The target is the DUF6957 domain-containing protein from Alteromonadales.

Target sequence: MKTTPTAHLNNLVSAFNHEGDLFDAGCDECDIDLYKSKSRKLFPYKSICVVKSWMWWDFEVTEEQSSLLKQNGQHASLIKADNVIDDETGRFRSGDWVRSSPLVSFTENCIFETQNTVYLLVGKGSRKTVSLDTAIAFV

Starting minibinder: QPFRLDEEYLKELAKEHPELFEKGKKEIEILMKEGKSARDLLREAASLIREYEKEKGIRYSRNKFTELIMAIAYLNSKQYEEEQ

Structure prediction before any mutation:
């Protein structure tokens, strides 16, 4: 059965809006400076983006795609956050949304490392599984 | 309130950009008739927006660019299917 273009796009819209299950990760707001300092120490050459209202997307991959991710030190997960608090690069203004590149490592239950950016997860978030097409559907 | 990229938001965005959305409707219909994929629709929407920026002498932010791509591809493909 072939999925129509509209059905694929609807899944993408739904993925942006439908909350996943409560996921017990993220730091308290009062600990932001602590975890920024730890992030800087762990990853001194990566920018830090502090986010709230975040959702952890796990995405389905084939064995071939999984192997490709592993070759790059990546996992089939990313963060979609709907409230950027502070972005060191200035790419995002306060209150913007952001979608990360694939996960490289997750430490301290709040430090989400990607290839170029460390996302510091603040407050509670959610987690769900999305299709690969949903995860990468952008230019 | 956290940002939500839902159909209601996309419809309001389309109303705010009527010329761009009308151009998108025409192109998305062509691609739908040709049986193109969702990725092709997104790619065409991106191209249309970049052309529009040049014509109007403007530059959308990264987020707004993504939001417009979704509005053009999703809303117009949905309308095409409803009309079939």
């Amino acid at each position: 059965m072939k999925t129509t273009p509209t059905a694929h796009l609807n899944n993408l819209v739904s993925a942006f809006n439908h909350e996943g299950d409560l996921f017990d990760a993220g730091c308290d707001e009062c600990d932001i400076d602590l975890y920024k300092s730890k992030s800087r120490k762990l990853f001194p050459y990566k920018s830090i983006c502090v986010v709230k209202s975040w959702m952890w997307w796990d995405f389905e991959v084939t064995e071939e795609q999984s192997s490709l991710l592993k070759q790059n030190g990546q996992h089939a997960s990313l963060i979609k956050a709907d409230n950027v608090i502070d972005d060191e690069t200035g790419r995002f203004r306060s209150g913007d949304w952001v979608r990360s590149s694939p996960l490289v490592s997750f430490t301290e239950n709040c430090i989400f490392e990607t290839q170029n950016t460390v996302y510091l997860l603040v407050g509670k978030g959610s987690r769900k599984t999305v299709s690969l097409d949903t995860a990468i559907a952008f230019v | 309130q956290p940002f939500r990229l839902d159909e209601e938001y996309l419809k309001e965005l389309a109303k705010e950009h009527p010329e761009l959305f009308e151009k998108g409707k025409k192109e998305i219909e062509i691609l739908m008739k040709e049986g193109k994929s969702a990725r092709d629709l997104l790619r065409e929407a991106a191209s249309l927006i970049r052309e529009y920026e040049k014509e109007k002498g403007i530059r959308y932010s990264r987020n707004k660019f993504t939001e417009l791509i979704m509005a053009i591809a999703y809303l117009n493909s949905k309308q095409y299917e409803e009309e079939q």

All structures and binding outcomes here are computed predictions, and none has been measured.

## Candidate 1: R62Y

The binder's Arg62, in helix 4, lies near a like charge, the target's Arg91. True or false: R62Y changes predicted binding very little.

Prediction: False; binding deteriorates. Tyrosine removes the like-charge pairing and rests against the target's Phe92, but binder Phe3 loses its backbone hydrogen bond to target Asp82. Such losses may outweigh the local gain. The starting design remains the incumbent.

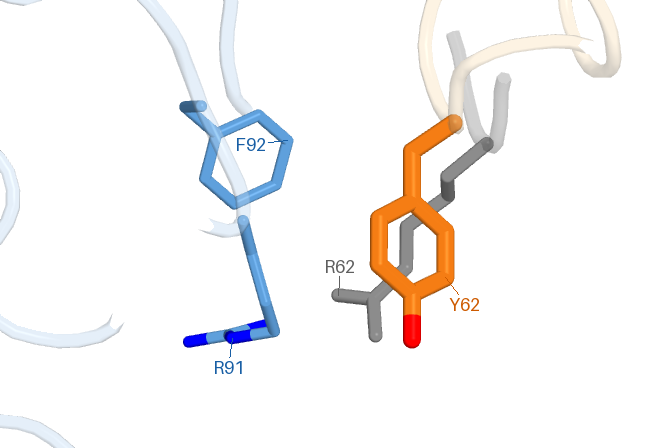
R62Y beside target Arg91 and Phe92, with the old side chain gray, the new one orange and target residues blue. Dashes in these pictures mark polar contacts in a single prediction; the discussion ignores those that don't recur across predictions.

## Candidate 2: L42Y and E81D

Binder Leu42, in helix 3, touches target Leu9, while Glu81, in helix 4, hydrogen-bonds to target Thr4 and Thr6. Do L42Y and E81D raise, lower or preserve predicted binding?

Prediction: They lower it, and the incumbent stays. Tyr42 reaches the target's His8 and Phe138, but the shorter Asp81 keeps only the bond to Thr6. Either the added bulk or the lost reach could be responsible.

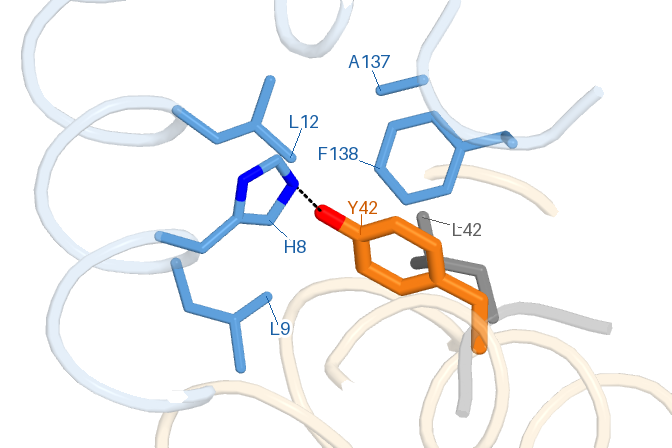
L42Y among target His8, Leu9, Leu12, Ala137 and Phe138.

## Candidate 3: T66F

Binder Thr66, in helix 4, sits against target Trp97 and Phe138. How would you characterise the predicted effect of T66F?

Prediction: Unfavourable; binding suffers, and threonine stays. The ring meets the target's Phe16 and Trp97 but leaves Phe138, and the contacts of binder helix 1 rearrange. This aromatic patch probably suits a compact side chain better.

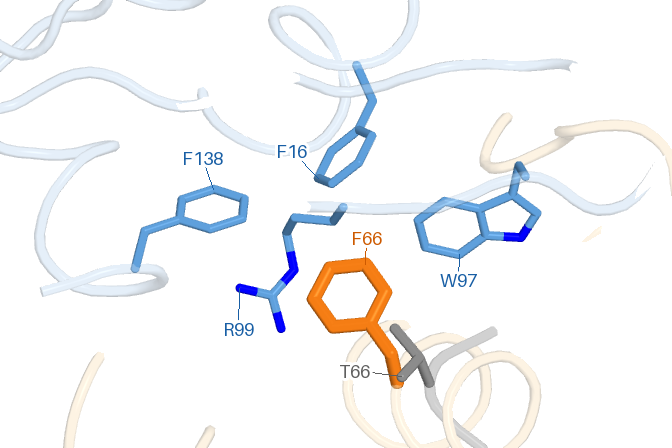
T66F with target Phe16, Trp97 and Phe138.

## Candidate 4: R62A and Y74L

Binder Arg62 lies near target Arg91. Tyr74, also in helix 4, covers target Leu9, Asn10 and Val13 and hydrogen-bonds to Asn10. True or false: R62A with Y74L changes predicted binding very little.

Prediction: True, so neither is adopted. Leu74 retains only Leu9, while Ala62 escapes the like charge and touches target Asp96. A loss and a gain may cancel, though the pair cannot establish that.

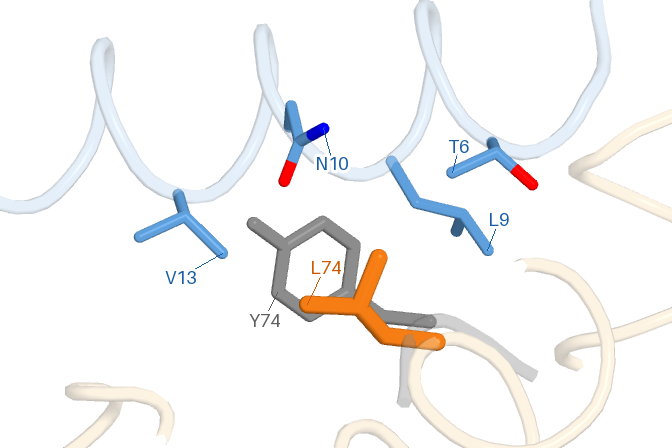
Y74L facing target Thr6, Leu9, Asn10 and Val13.

## Candidate 5: A38M and K78L

Binder Ala38, in helix 3, contacts target Pro5, His8 and Leu9; Lys78, in helix 4, contacts target Thr6. Do A38M and K78L raise, lower or preserve predicted binding?

Prediction: They raise it, and this becomes the incumbent. Met38 gives up Pro5 but stretches from His8 and Leu9 to target Asp133, while Leu78 still touches Thr6. Methionine plausibly fills space that alanine leaves empty, although the substitutions are not separated here.

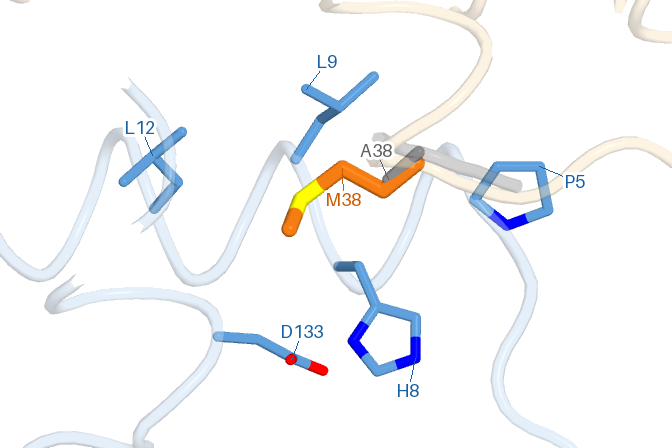
A38M among target Pro5, His8, Leu9, Leu12 and Asp133.

## Candidate 6: L5K

Binder Leu5, in helix 1, leans on target Phe16, and its backbone hydrogen-bonds to target Asn17. What is the predicted effect of L5K?

Prediction: Neutral; binding is essentially unaltered, and the incumbent stands. Lysine loses Phe16 but keeps the backbone bond, which needs no particular side chain. The leucine's packing seems dispensable.

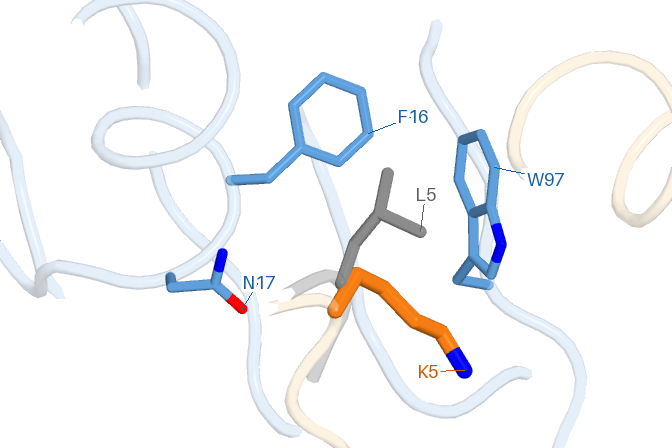
L5K near target Phe16, Asn17 and Trp97.

## Candidate 7: K36G and L42N

Binder Lys36, in a loop, grazes target Pro5, and Leu42 now nestles against target Leu9 and Ala137. True or false: K36G with L42N changes predicted binding very little.

Prediction: False; binding deteriorates sharply, and both are dropped. Asn42 trades its two partners for target Phe138. A polar amide is probably ill suited to this hydrophobic site, though glycine may also loosen the loop.

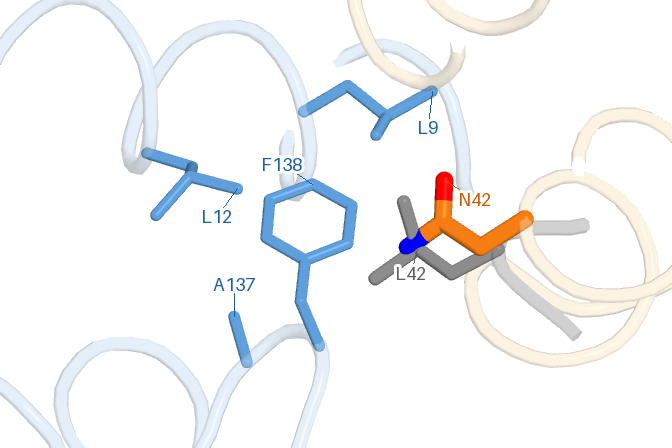
L42N with target Leu9, Leu12, Ala137 and Phe138.

## Candidate 8: S37N and L41E

Binder Ser37, in that loop, brushes target Pro5, while Leu41, in helix 3, lies at the fringe of Pro5 and Leu9. Do S37N and L41E raise, lower or preserve predicted binding?

Prediction: They lower it greatly, so the incumbent holds. Both new residues remain peripheral, and binder Met32 loses Pro5. The contacts explain little of so large a drop; a charge at 41 might disturb the binder's own packing.

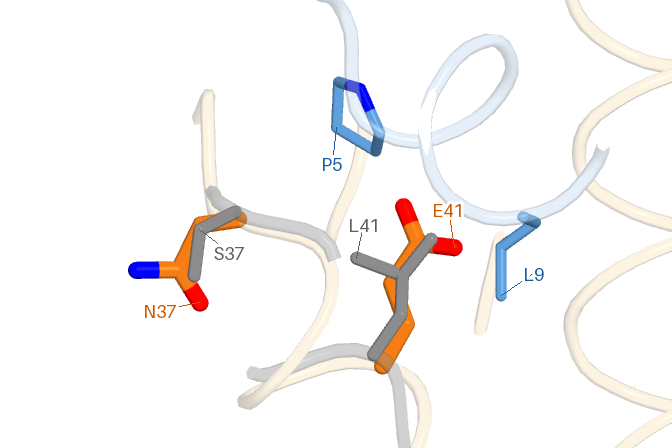
L41E and S37N near target Pro5 and Leu9.

## Candidate 9: L5K and D6T

Binder Leu5 contacts target Phe16 and Asn17, and its neighbour Asp6 only skims target Val13 and Asn17. How would you characterise the predicted effect of L5K with D6T?

Prediction: Favourable; binding improves, and both enter the incumbent. Lys5 forms a salt bridge with target Glu19. The binder's new Thr6 meets Val13 and Phe16 and hydrogen-bonds to Asn17, as suits a residue with both a methyl and a hydroxyl. Since L5K alone was neutral, D6T appears decisive, perhaps in cooperation with it.

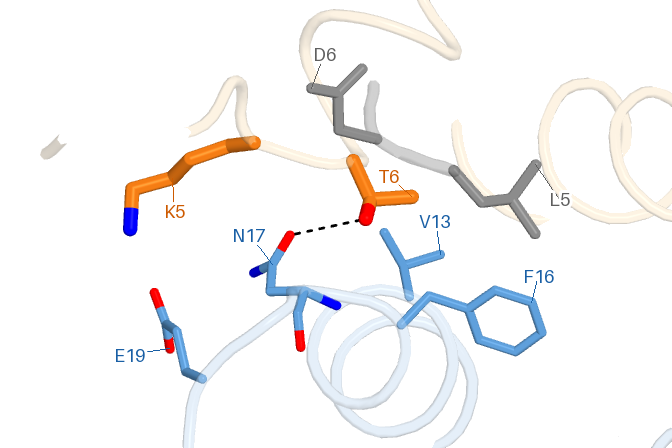
D6T and L5K with target Val13, Phe16, Asn17 and Glu19.

## Candidate 10: L42S

Binder Leu42 now fits among target Leu9, Leu12 and Ala137. True or false: L42S changes predicted binding very little.

Prediction: False; binding deteriorates severely, and leucine stays. No reliable bound arrangement emerges, so new contacts cannot be described. Small, polar serine presumably leaves this hydrophobic site unfilled.

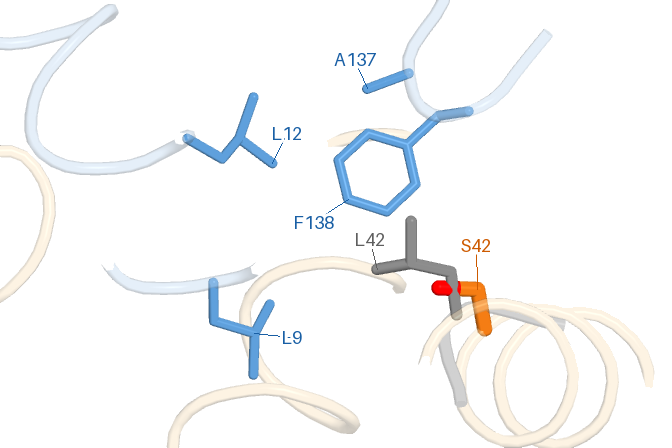
L42S with target Leu9, Leu12, Ala137 and Phe138.

## Candidate 11: L42I

Again take binder Leu42, against target Leu9, Leu12 and Ala137. Does its isomer, in L42I, raise, lower or preserve predicted binding?

Prediction: It lowers it greatly and is discarded. Isoleucine keeps Leu9 but exchanges Leu12 and Ala137 for target Phe138. It branches nearer the backbone, suggesting that shape matters here as well as hydrophobicity.

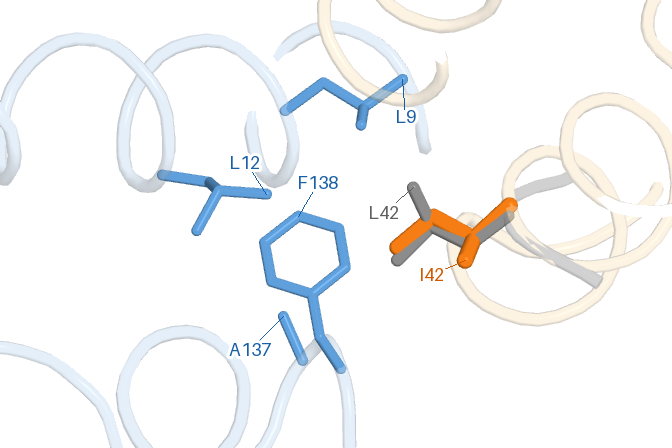
L42I among target Leu9, Leu12, Ala137 and Phe138.

## Candidate 12: L78K

Binder Leu78 rests on target Thr6. What is the predicted effect of L78K, which restores the starting residue?

Prediction: Favourable; binding improves, giving a new incumbent. Lysine still touches Thr6, and binder Lys5 loses its salt bridge, so the contacts do not explain the gain. The result does suggest that A38M drove the improvement in candidate 5.

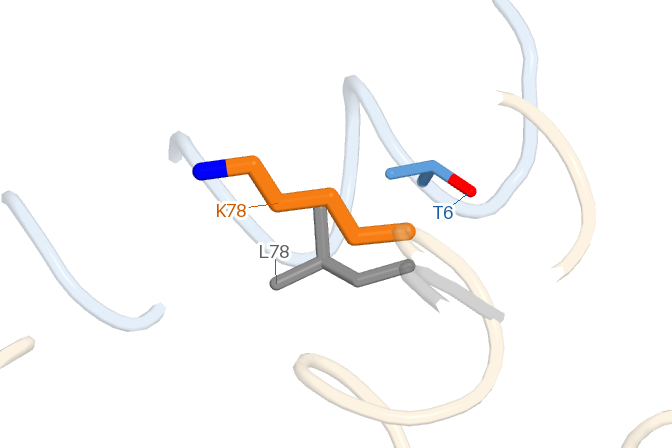
L78K beside target Thr6.

## Candidate 13: L42F and R43M

Binder Leu42 contacts target Leu9, Leu12 and Ala137, while the adjacent Arg43 has no consistent partner on the target. True or false: L42F with R43M changes predicted binding very little.

Prediction: False; binding deteriorates sharply, and neither is kept. Phe42 swaps Ala137 for target Phe138, and Met43 finds no lasting contact. Binder Met38 loses target Asp133, and binder Arg39 loses target Ile136. The ring may displace helix 3, though R43M could contribute.

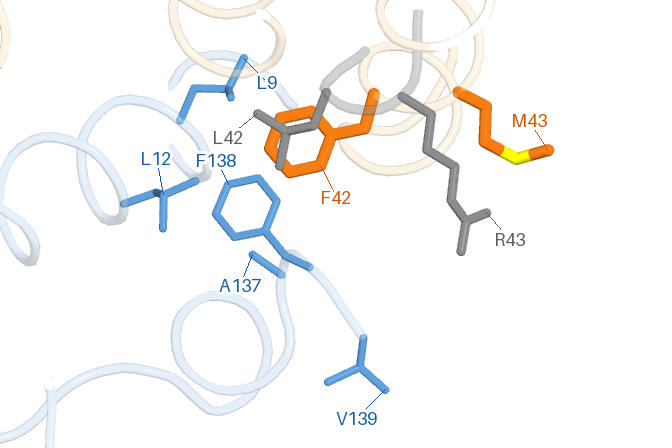
L42F and R43M near target Leu9, Leu12, Ala137, Phe138 and Val139.

## Candidate 14: F3Y and R39S

Binder Phe3, in helix 1, lies against target Asn17 and Glu19. Arg39, in helix 3, hydrogen-bonds to the backbone of target Ile136 and Val139. Do F3Y and R39S raise, lower or preserve predicted binding?

Prediction: They lower it, leaving the incumbent in place. Tyr3 shifts to target His18, and Ser39 has no stable contact, probably being too short to reach the target's backbone. Either change could account for the decline.

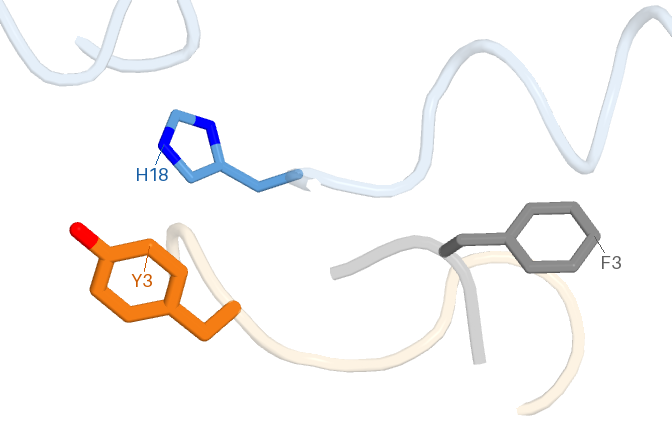
F3Y near target His18, with the old binder laid onto the new pose.

## Candidate 15: M38I

Binder Met38 spans target His8, Leu9, Leu12 and Asp133. How would you characterise the predicted effect of M38I?

Prediction: Strongly unfavourable; binding suffers, and methionine stays. Isoleucine reaches only His8 and Leu9, and binder Arg39 loses its bond to target Ile136. The site appears to reward a long, flexible chain.

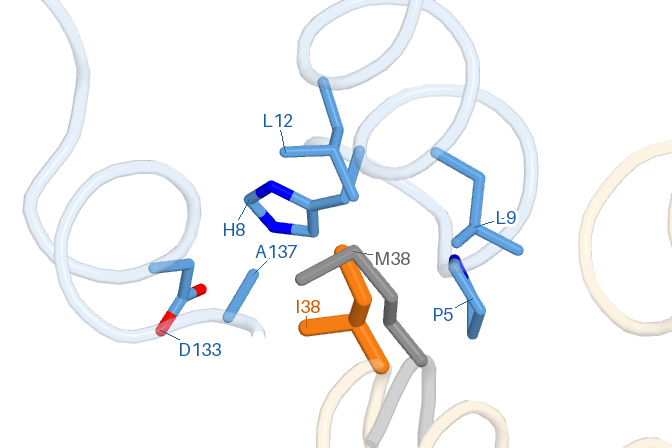
M38I among target His8, Leu9, Leu12 and Asp133.

## Candidate 16: T66G

Binder Thr66 touches target Trp97 and Phe138 and now also hydrogen-bonds to Trp97. True or false: T66G changes predicted binding very little.

Prediction: False; binding deteriorates severely, and threonine is retained. The complex cannot be modelled with confidence. Glycine offers no side chain for packing or hydrogen bonding, and may also destabilise helix 4.

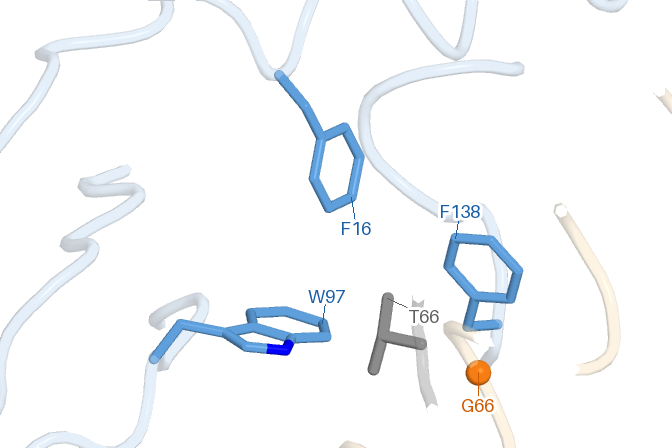
T66G with target Phe16, Trp97 and Phe138.

## What the target wants

The best design is candidate 12, which differs from the start by L5K, D6T and A38M. Its predicted binding is far better, and its interface is confidently modelled.

Final sequence: QPFRKTEEYLKELAKEHPELFEKGKKEIEILMKEGKSMRDLLREAASLIREYEKEKGIRYSRNKFTELIMAIAYLNSKQYEEEQ

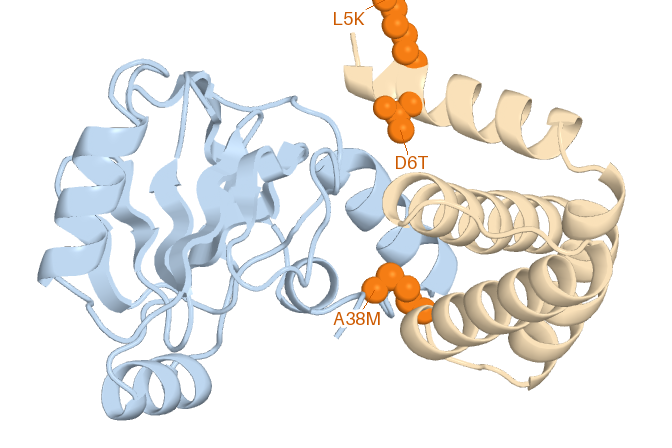
The final complex, target pale blue and binder pale orange, with side chains that differ from the start as orange spheres.

The predictions favour closely fitted hydrophobic side chains against the target's Leu9 and Leu12: a long methionine at binder position 38 and leucine at 42. Isoleucine fails to stand in for either, and every candidate replacing Leu42 fares worse. At binder position 66 they favour compact threonine against target Trp97 and Phe138, over both phenylalanine and glycine.

Around this core, they favour threonine at binder position 6, accompanied by Lys5, to bond with target Asn17, and lysine over leucine at 78. The final model also uses binder Arg39 and Glu81 for long-reaching hydrogen bonds, and Met70 and Tyr74 to cover the target's helix, though none of these is tested alone. Tyrosine at 62 is best avoided, as is S37N paired with L41E. Above all, the predictions disfavour shrinking, enlarging or reshaping the side chains that already fit at 42 and 66.